# Designing a minibinder for RaiA

The target is the ribosome-associated translation inhibitor RaiA from a Candidatus Woesearchaeota archaeon.

Target sequence: MEPIQITGIKDLDEMEIESVNRLANRYYSKIQREIKNITSLTVHIKSYEKQGREKKYSVHVKVIAPTRIFVSTKTSDWDLEKALHKSFRDVIREMQHSLHTDDQHKKGR

Starting binder: QFDFNLGLNFDDDPDGNEDQFAVLMMILPESIIIQIINYYGITDRQIRNAIRYAREDAREIRRRGLPNSRQVVRDYRALIRVLRRELRRRRAQ

Nothing here is measured: every structure and every effect on binding is a computed prediction.

## V23Y

If the binder carries V23Y, would you expect stronger or weaker binding? Stronger, by prediction. In the binder's first helix, valine rests against target H44. Tyrosine keeps that contact, packs against and hydrogen-bonds to target H60, and gains a backbone hydrogen bond to target K62. Its longer, polar-tipped side chain plausibly suits these histidines. This becomes the best design so far.

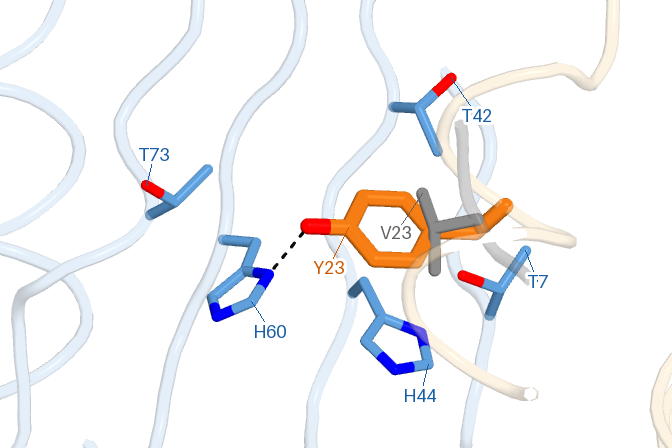
V23Y near target H44 and H60, with the old side chain gray, the new one orange and target residues blue. Only one of the repeated predictions is pictured each time, with dashes for its possible hydrogen bonds; the description keeps to bonds found in a majority of the models.

## I27F, I61S and L66N

Do I27F, I61S and L66N give the target a stronger partner? No, a weaker one is predicted. In a binder loop, F27 adds target T39 to isoleucine's contacts with S40 and I64. But binder I61 and L66 cover target I9 and its neighbors, which the polar replacements hardly reach. Lost hydrophobic packing probably outweighs any gain, and we keep V23Y alone.

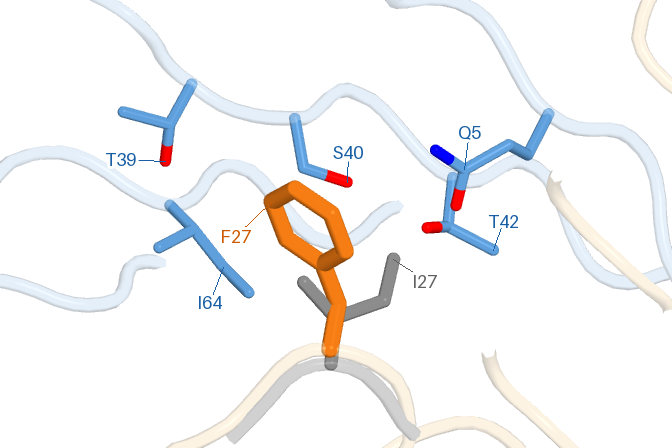
I27F beside target T39, S40 and I64.

## Y23V and D75Y

Is the variant with Y23V and D75Y a weaker or stronger partner? Far weaker, the prediction says. Valine gives up the hydrogen bonds to target H60 and K62, while position 75, in the fourth helix, merely trades grazing target Q5 for grazing K62. The binder shifts, and its D19 leaves target H44. We cannot divide the blame, and neither mutation stays.

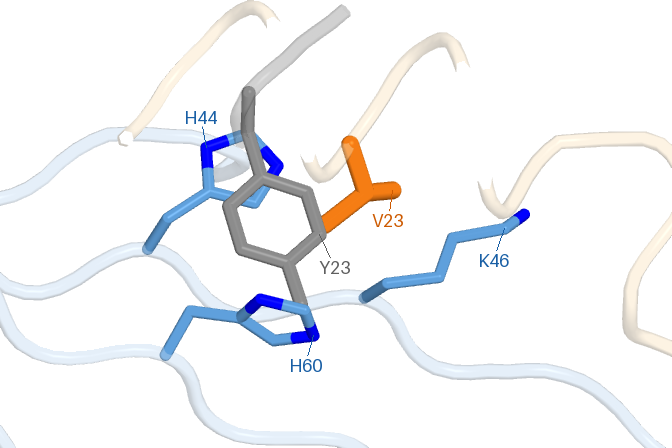
Y23V with target H44, K46 and H60, the old binder overlaid on the new pose.

## L8H

How does L8H look for binding? Poor: predicted binding deteriorates. This loop leucine only brushes target T73, and histidine finds no lasting contact. Binder G16 and D19 also lose contacts with target K46, so the cost may be indirect. Leucine stays for now.

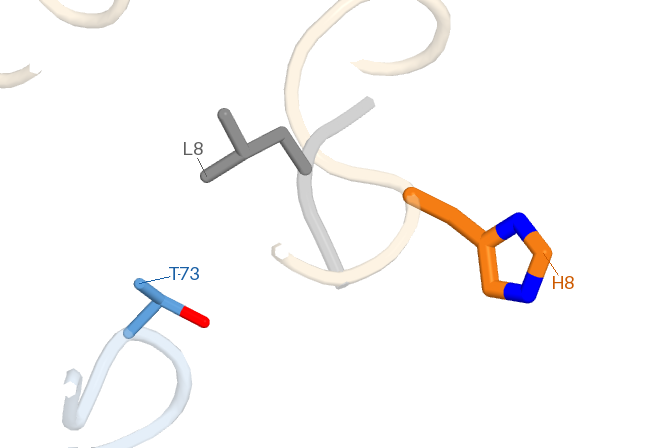
L8H near target T73.

## L24M, I27Y and Y76K

With L24M, I27Y and Y76K, would you call the binder stronger or weaker? Much weaker, as modelled. M24 packs against target K62 and V71 but loses leucine's backbone hydrogen bond to K62. Y27 keeps target I64 but leaves S40, and K76 still touches target T7. Binder D19 also loses its salt bridge to target K46, a plausible part of the cost. All three are dropped.

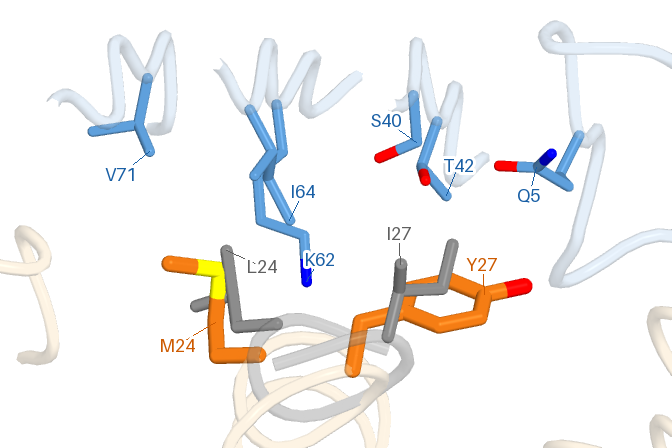
I27Y and L24M among target S40, K62, I64 and V71.

## I27G

Can you tell whether I27G improves on the best design so far? It does, with stronger predicted binding. Isoleucine lies against target S40 and I64, whereas glycine scarcely meets I64, and neighboring binder M26 now settles on target T7. Removing bulk may let the loop fit better, consistent with the losses of the designs bearing aromatics here. We carry I27G forward.

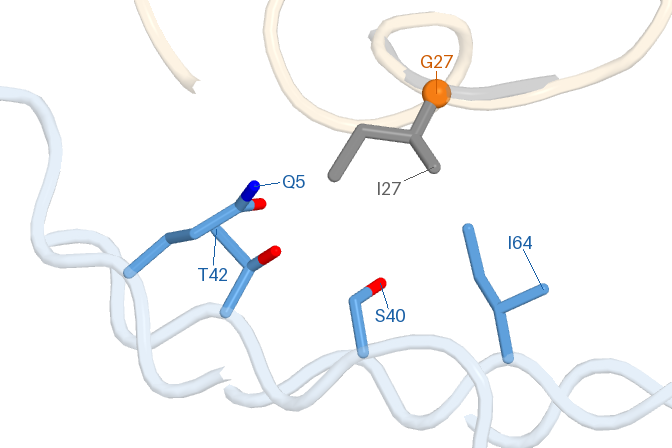
I27G near target S40 and I64.

## M26K

Is the M26K variant a weaker or stronger partner? Apparently neither, in the prediction. Lysine exchanges methionine's packing on target T7 for hydrogen bonds to target Q5 and T42, keeping the backbone bond to K62. It also brings a positive charge near that target lysine, so gains and costs may cancel. Methionine remains.

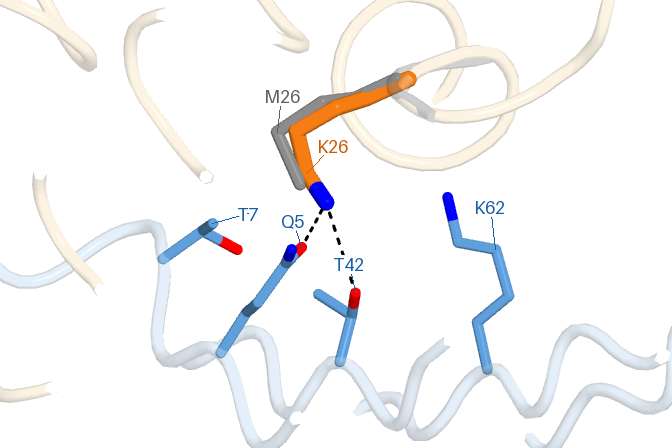
M26K among target Q5, T7, T42 and K62.

## Q1L and Y76N

What do Q1L and Y76N do for binding? Predicted binding falls sharply. The binder's first residue only skims target T67 either way. In the fourth helix, asparagine loses tyrosine's packing on target T7, and binder Y23 loses its hydrogen bond to target H60. Position 76 is the likelier culprit, and we discard both.

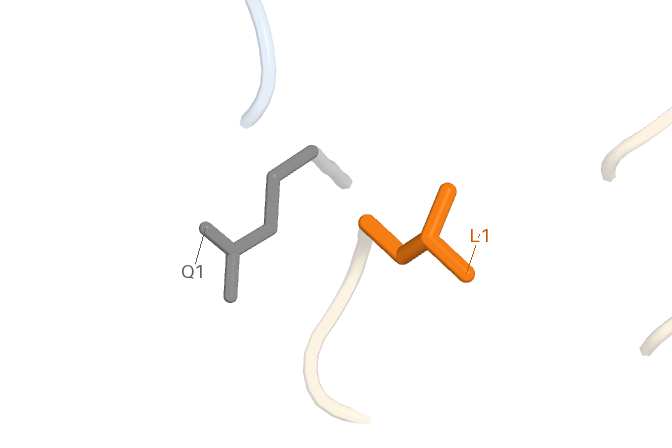
Q1L, with the old binder overlaid on the new pose and no target residue near enough to draw.

## F4V, N5V and Y76T

If we make F4V, N5V and Y76T, should binding be stronger or weaker? Weaker, it is predicted. The loop valines make glancing contact with target I69, where the originals had no stable partner. Threonine, like asparagine, fails to hold target T7, and the bond from binder Y23 to target H60 disappears again. A short residue at 76 may be costly, and the set is dropped.

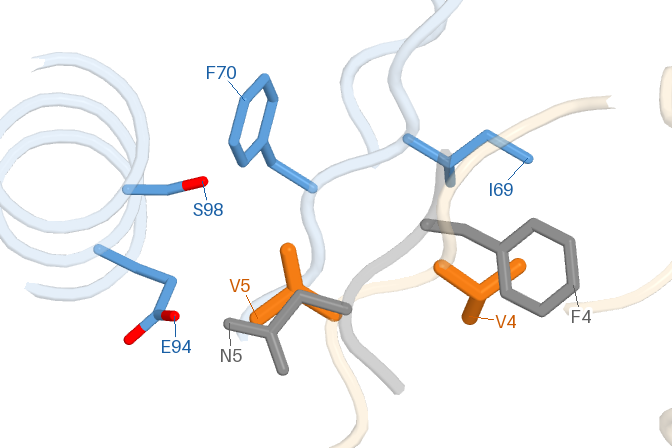
N5V and F4V near target I69 and E94.

## F2M

Does F2M give the target a stronger partner? No, an equivalent one by prediction. Near the binder's N-terminus, phenylalanine lies across target T67, R68 and I69, while methionine makes no persistent contact. The contacts do not explain why this costs so little. We keep F2.

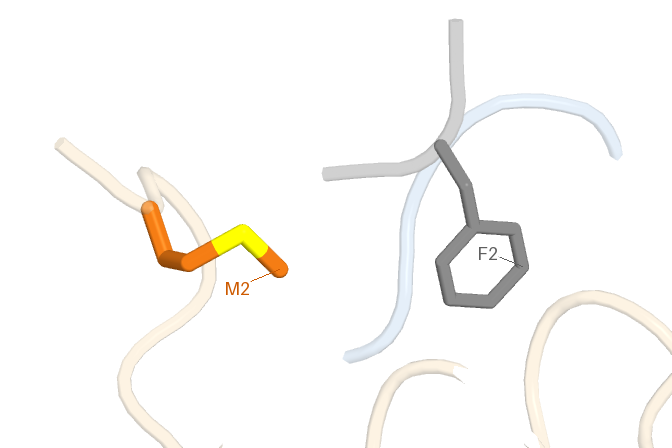
F2M, with the old binder overlaid on the new pose and no target residue in range.

## N5S, R64M and D75N

Is the variant with N5S, R64M and D75N weaker or stronger? Far weaker, it appears from the modelling. Position 5 stays unengaged, and N75 preserves the hydrogen bond to target Q5. In the third helix, however, R64 hydrogen-bonds to the backbone of target I9 and L12, while methionine retains only the packing on I9. Losing arginine's donors is the likeliest cause. None is kept.

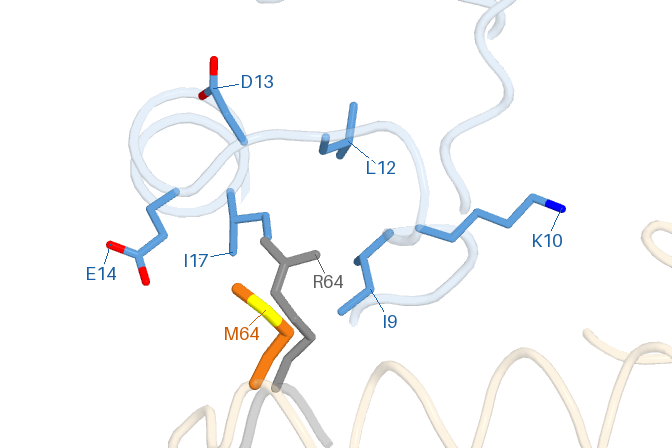
R64M beside target I9, K10 and L12.

## L6V and Y76F

How do L6V and Y76F look? Poor, with predicted binding reduced. Loop residue V6 packs against target V71, which leucine only grazed, and F76 still rests on target T7. Perhaps tyrosine's hydroxyl matters, but the contacts offer no clear explanation. We retain L6 and Y76.

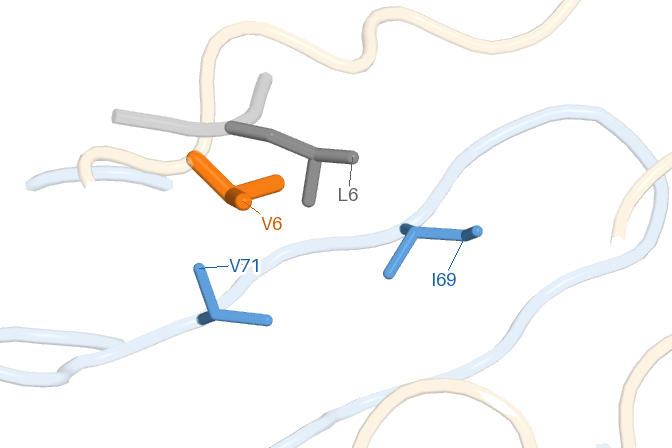
L6V near target I69 and V71.

## N5E

Would you expect N5E to strengthen or weaken the binder? Neither: predicted binding is comparable to before. Asparagine and glutamate both lack a lasting target contact in this loop, so the new charge presumably has little to act on. The best design so far stands.

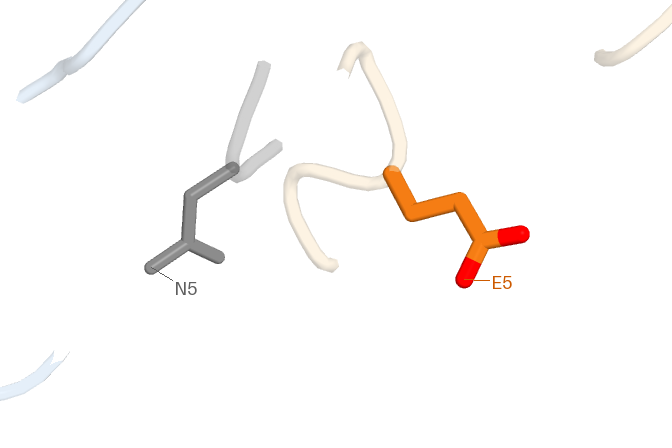
N5E, with the old binder overlaid on the new pose and no target residue close enough to show.

## L8H and M26K

Do L8H and M26K together beat the best design so far? Yes, they make a stronger predicted partner. H8 abandons leucine's packing on target T73, K26 again trades target T7 for hydrogen bonds to Q5 and T42, and binder F2 gains target P66. Separately, L8H hurt before I27G was present and M26K was neutral, so context seems to matter in ways these contacts leave unexplained. Both go forward.

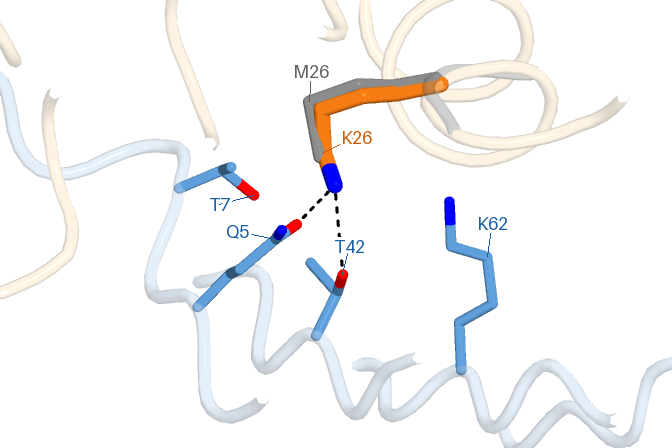
M26K with target Q5, T7, T42 and K62.

## G16E, Y23V and S31E

Is the variant with G16E, Y23V and S31E weaker or stronger? Neither, according to the prediction. Loop position 16 still only brushes target K46, and position 31, in the second helix, stays unengaged. Valine loses target H60 but this time keeps the backbone bond to K62, which may be why tyrosine is now dispensable. We adopt none of them here.

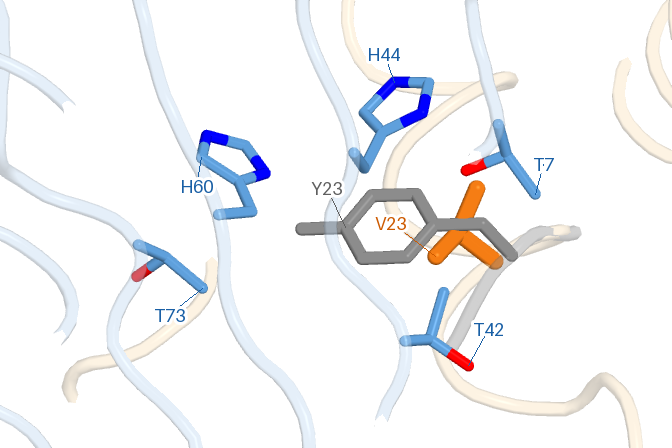
Y23V near target T42, H44 and H60.

## F2Q, F4H and G16N

How do F2Q, F4H and G16N fare? Poorly: computed binding declines. N16 gains packing and a backbone hydrogen bond with target K46. But Q2 loses phenylalanine's contacts along target P66 to I69, H4 leaves I69, and binder D3 loses its backbone pairing with target T67 and I69. Since F2M was tolerated, that pairing may matter more than the ring. All three are set aside.

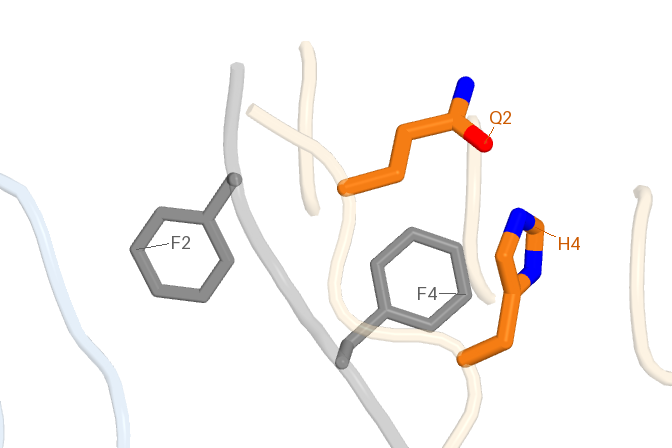
F2Q and F4H, with the old binder overlaid on the new pose and no target residue within drawing range.

## G16E, Y23V and E56S

With G16E, Y23V and E56S, would you call the result stronger or weaker? Stronger, as predicted. E16 now makes a backbone hydrogen bond to target K46, and V23 lets go of target H60 while holding H44 and K62. Binder N9 gains target T73, and binder D19 packs against target H44. Having E56S in place of S31E distinguishes this from the similar neutral design, yet position 56, in the third helix, has no stable contact before or after, so any effect is probably indirect. We keep all three.

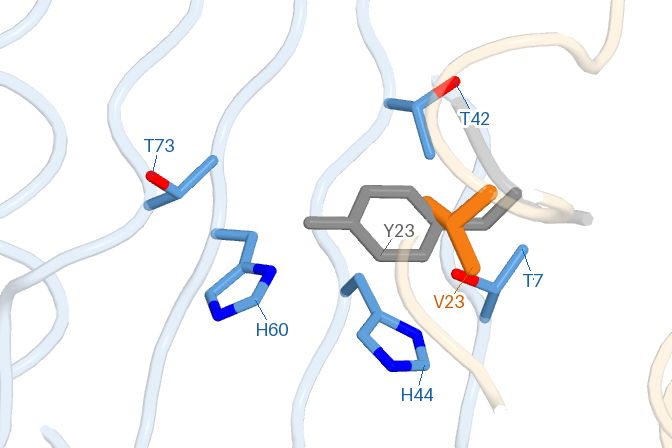
Y23V with target T42, H44, H60 and T73.

## K26Q and Y53M

Do K26Q and Y53M give the target a stronger partner? No, a much weaker one in the model. Glutamine removes the like charge beside target K62 and keeps the hydrogen bond to Q5, but loses the one to T42. In the third helix, methionine loses tyrosine's packing on target H44. Either loss could be responsible, and neither mutation is kept.

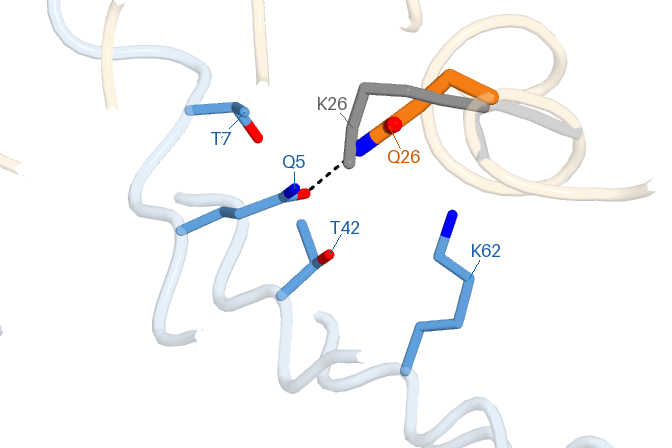
K26Q among target Q5, T42 and K62.

## What the target wants

The best design overall carries L8H, G16E, M26K, I27G and E56S, with valine restored at 23. It is predicted to bind far better than the start, with a confidently modelled interface.

Final binder: QFDFNLGHNFDDDPDENEDQFAVLMKGLPESIIIQIINYYGITDRQIRNAIRYARSDAREIRRRGLPNSRQVVRDYRALIRVLRRELRRRRAQ

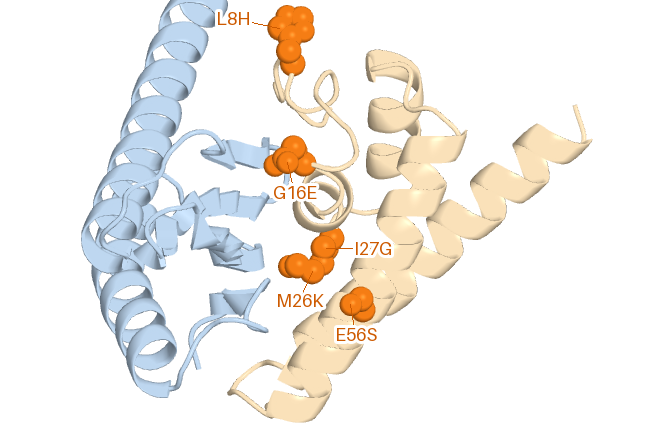
The final complex, with the target pale blue, the binder pale orange and side chains that differ from the start as orange spheres.

Around target T7, I9 and I17, the predictions favor hydrophobic binder residues at 61 and 66, tyrosine at 76, and arginine at 64 to hydrogen-bond with the target backbone. Around target H44 and K46, they favor acidic D19, aromatic Y53, and valine or tyrosine at 23, depending on context. Binder positions 23, 24 and 26 bond through their backbones to target K62, with glycine preferred at 27 and, alongside H8, lysine at 26 reaching target Q5 and T42.

The predictions argue against bulk at 27, small polar residues at 61 and 66, replacing R64 or Y76, and disturbing the backbone pairing of binder D3 with target T67 and I69. Most of these warnings come from combined mutations, so they remain inferences about the individual positions.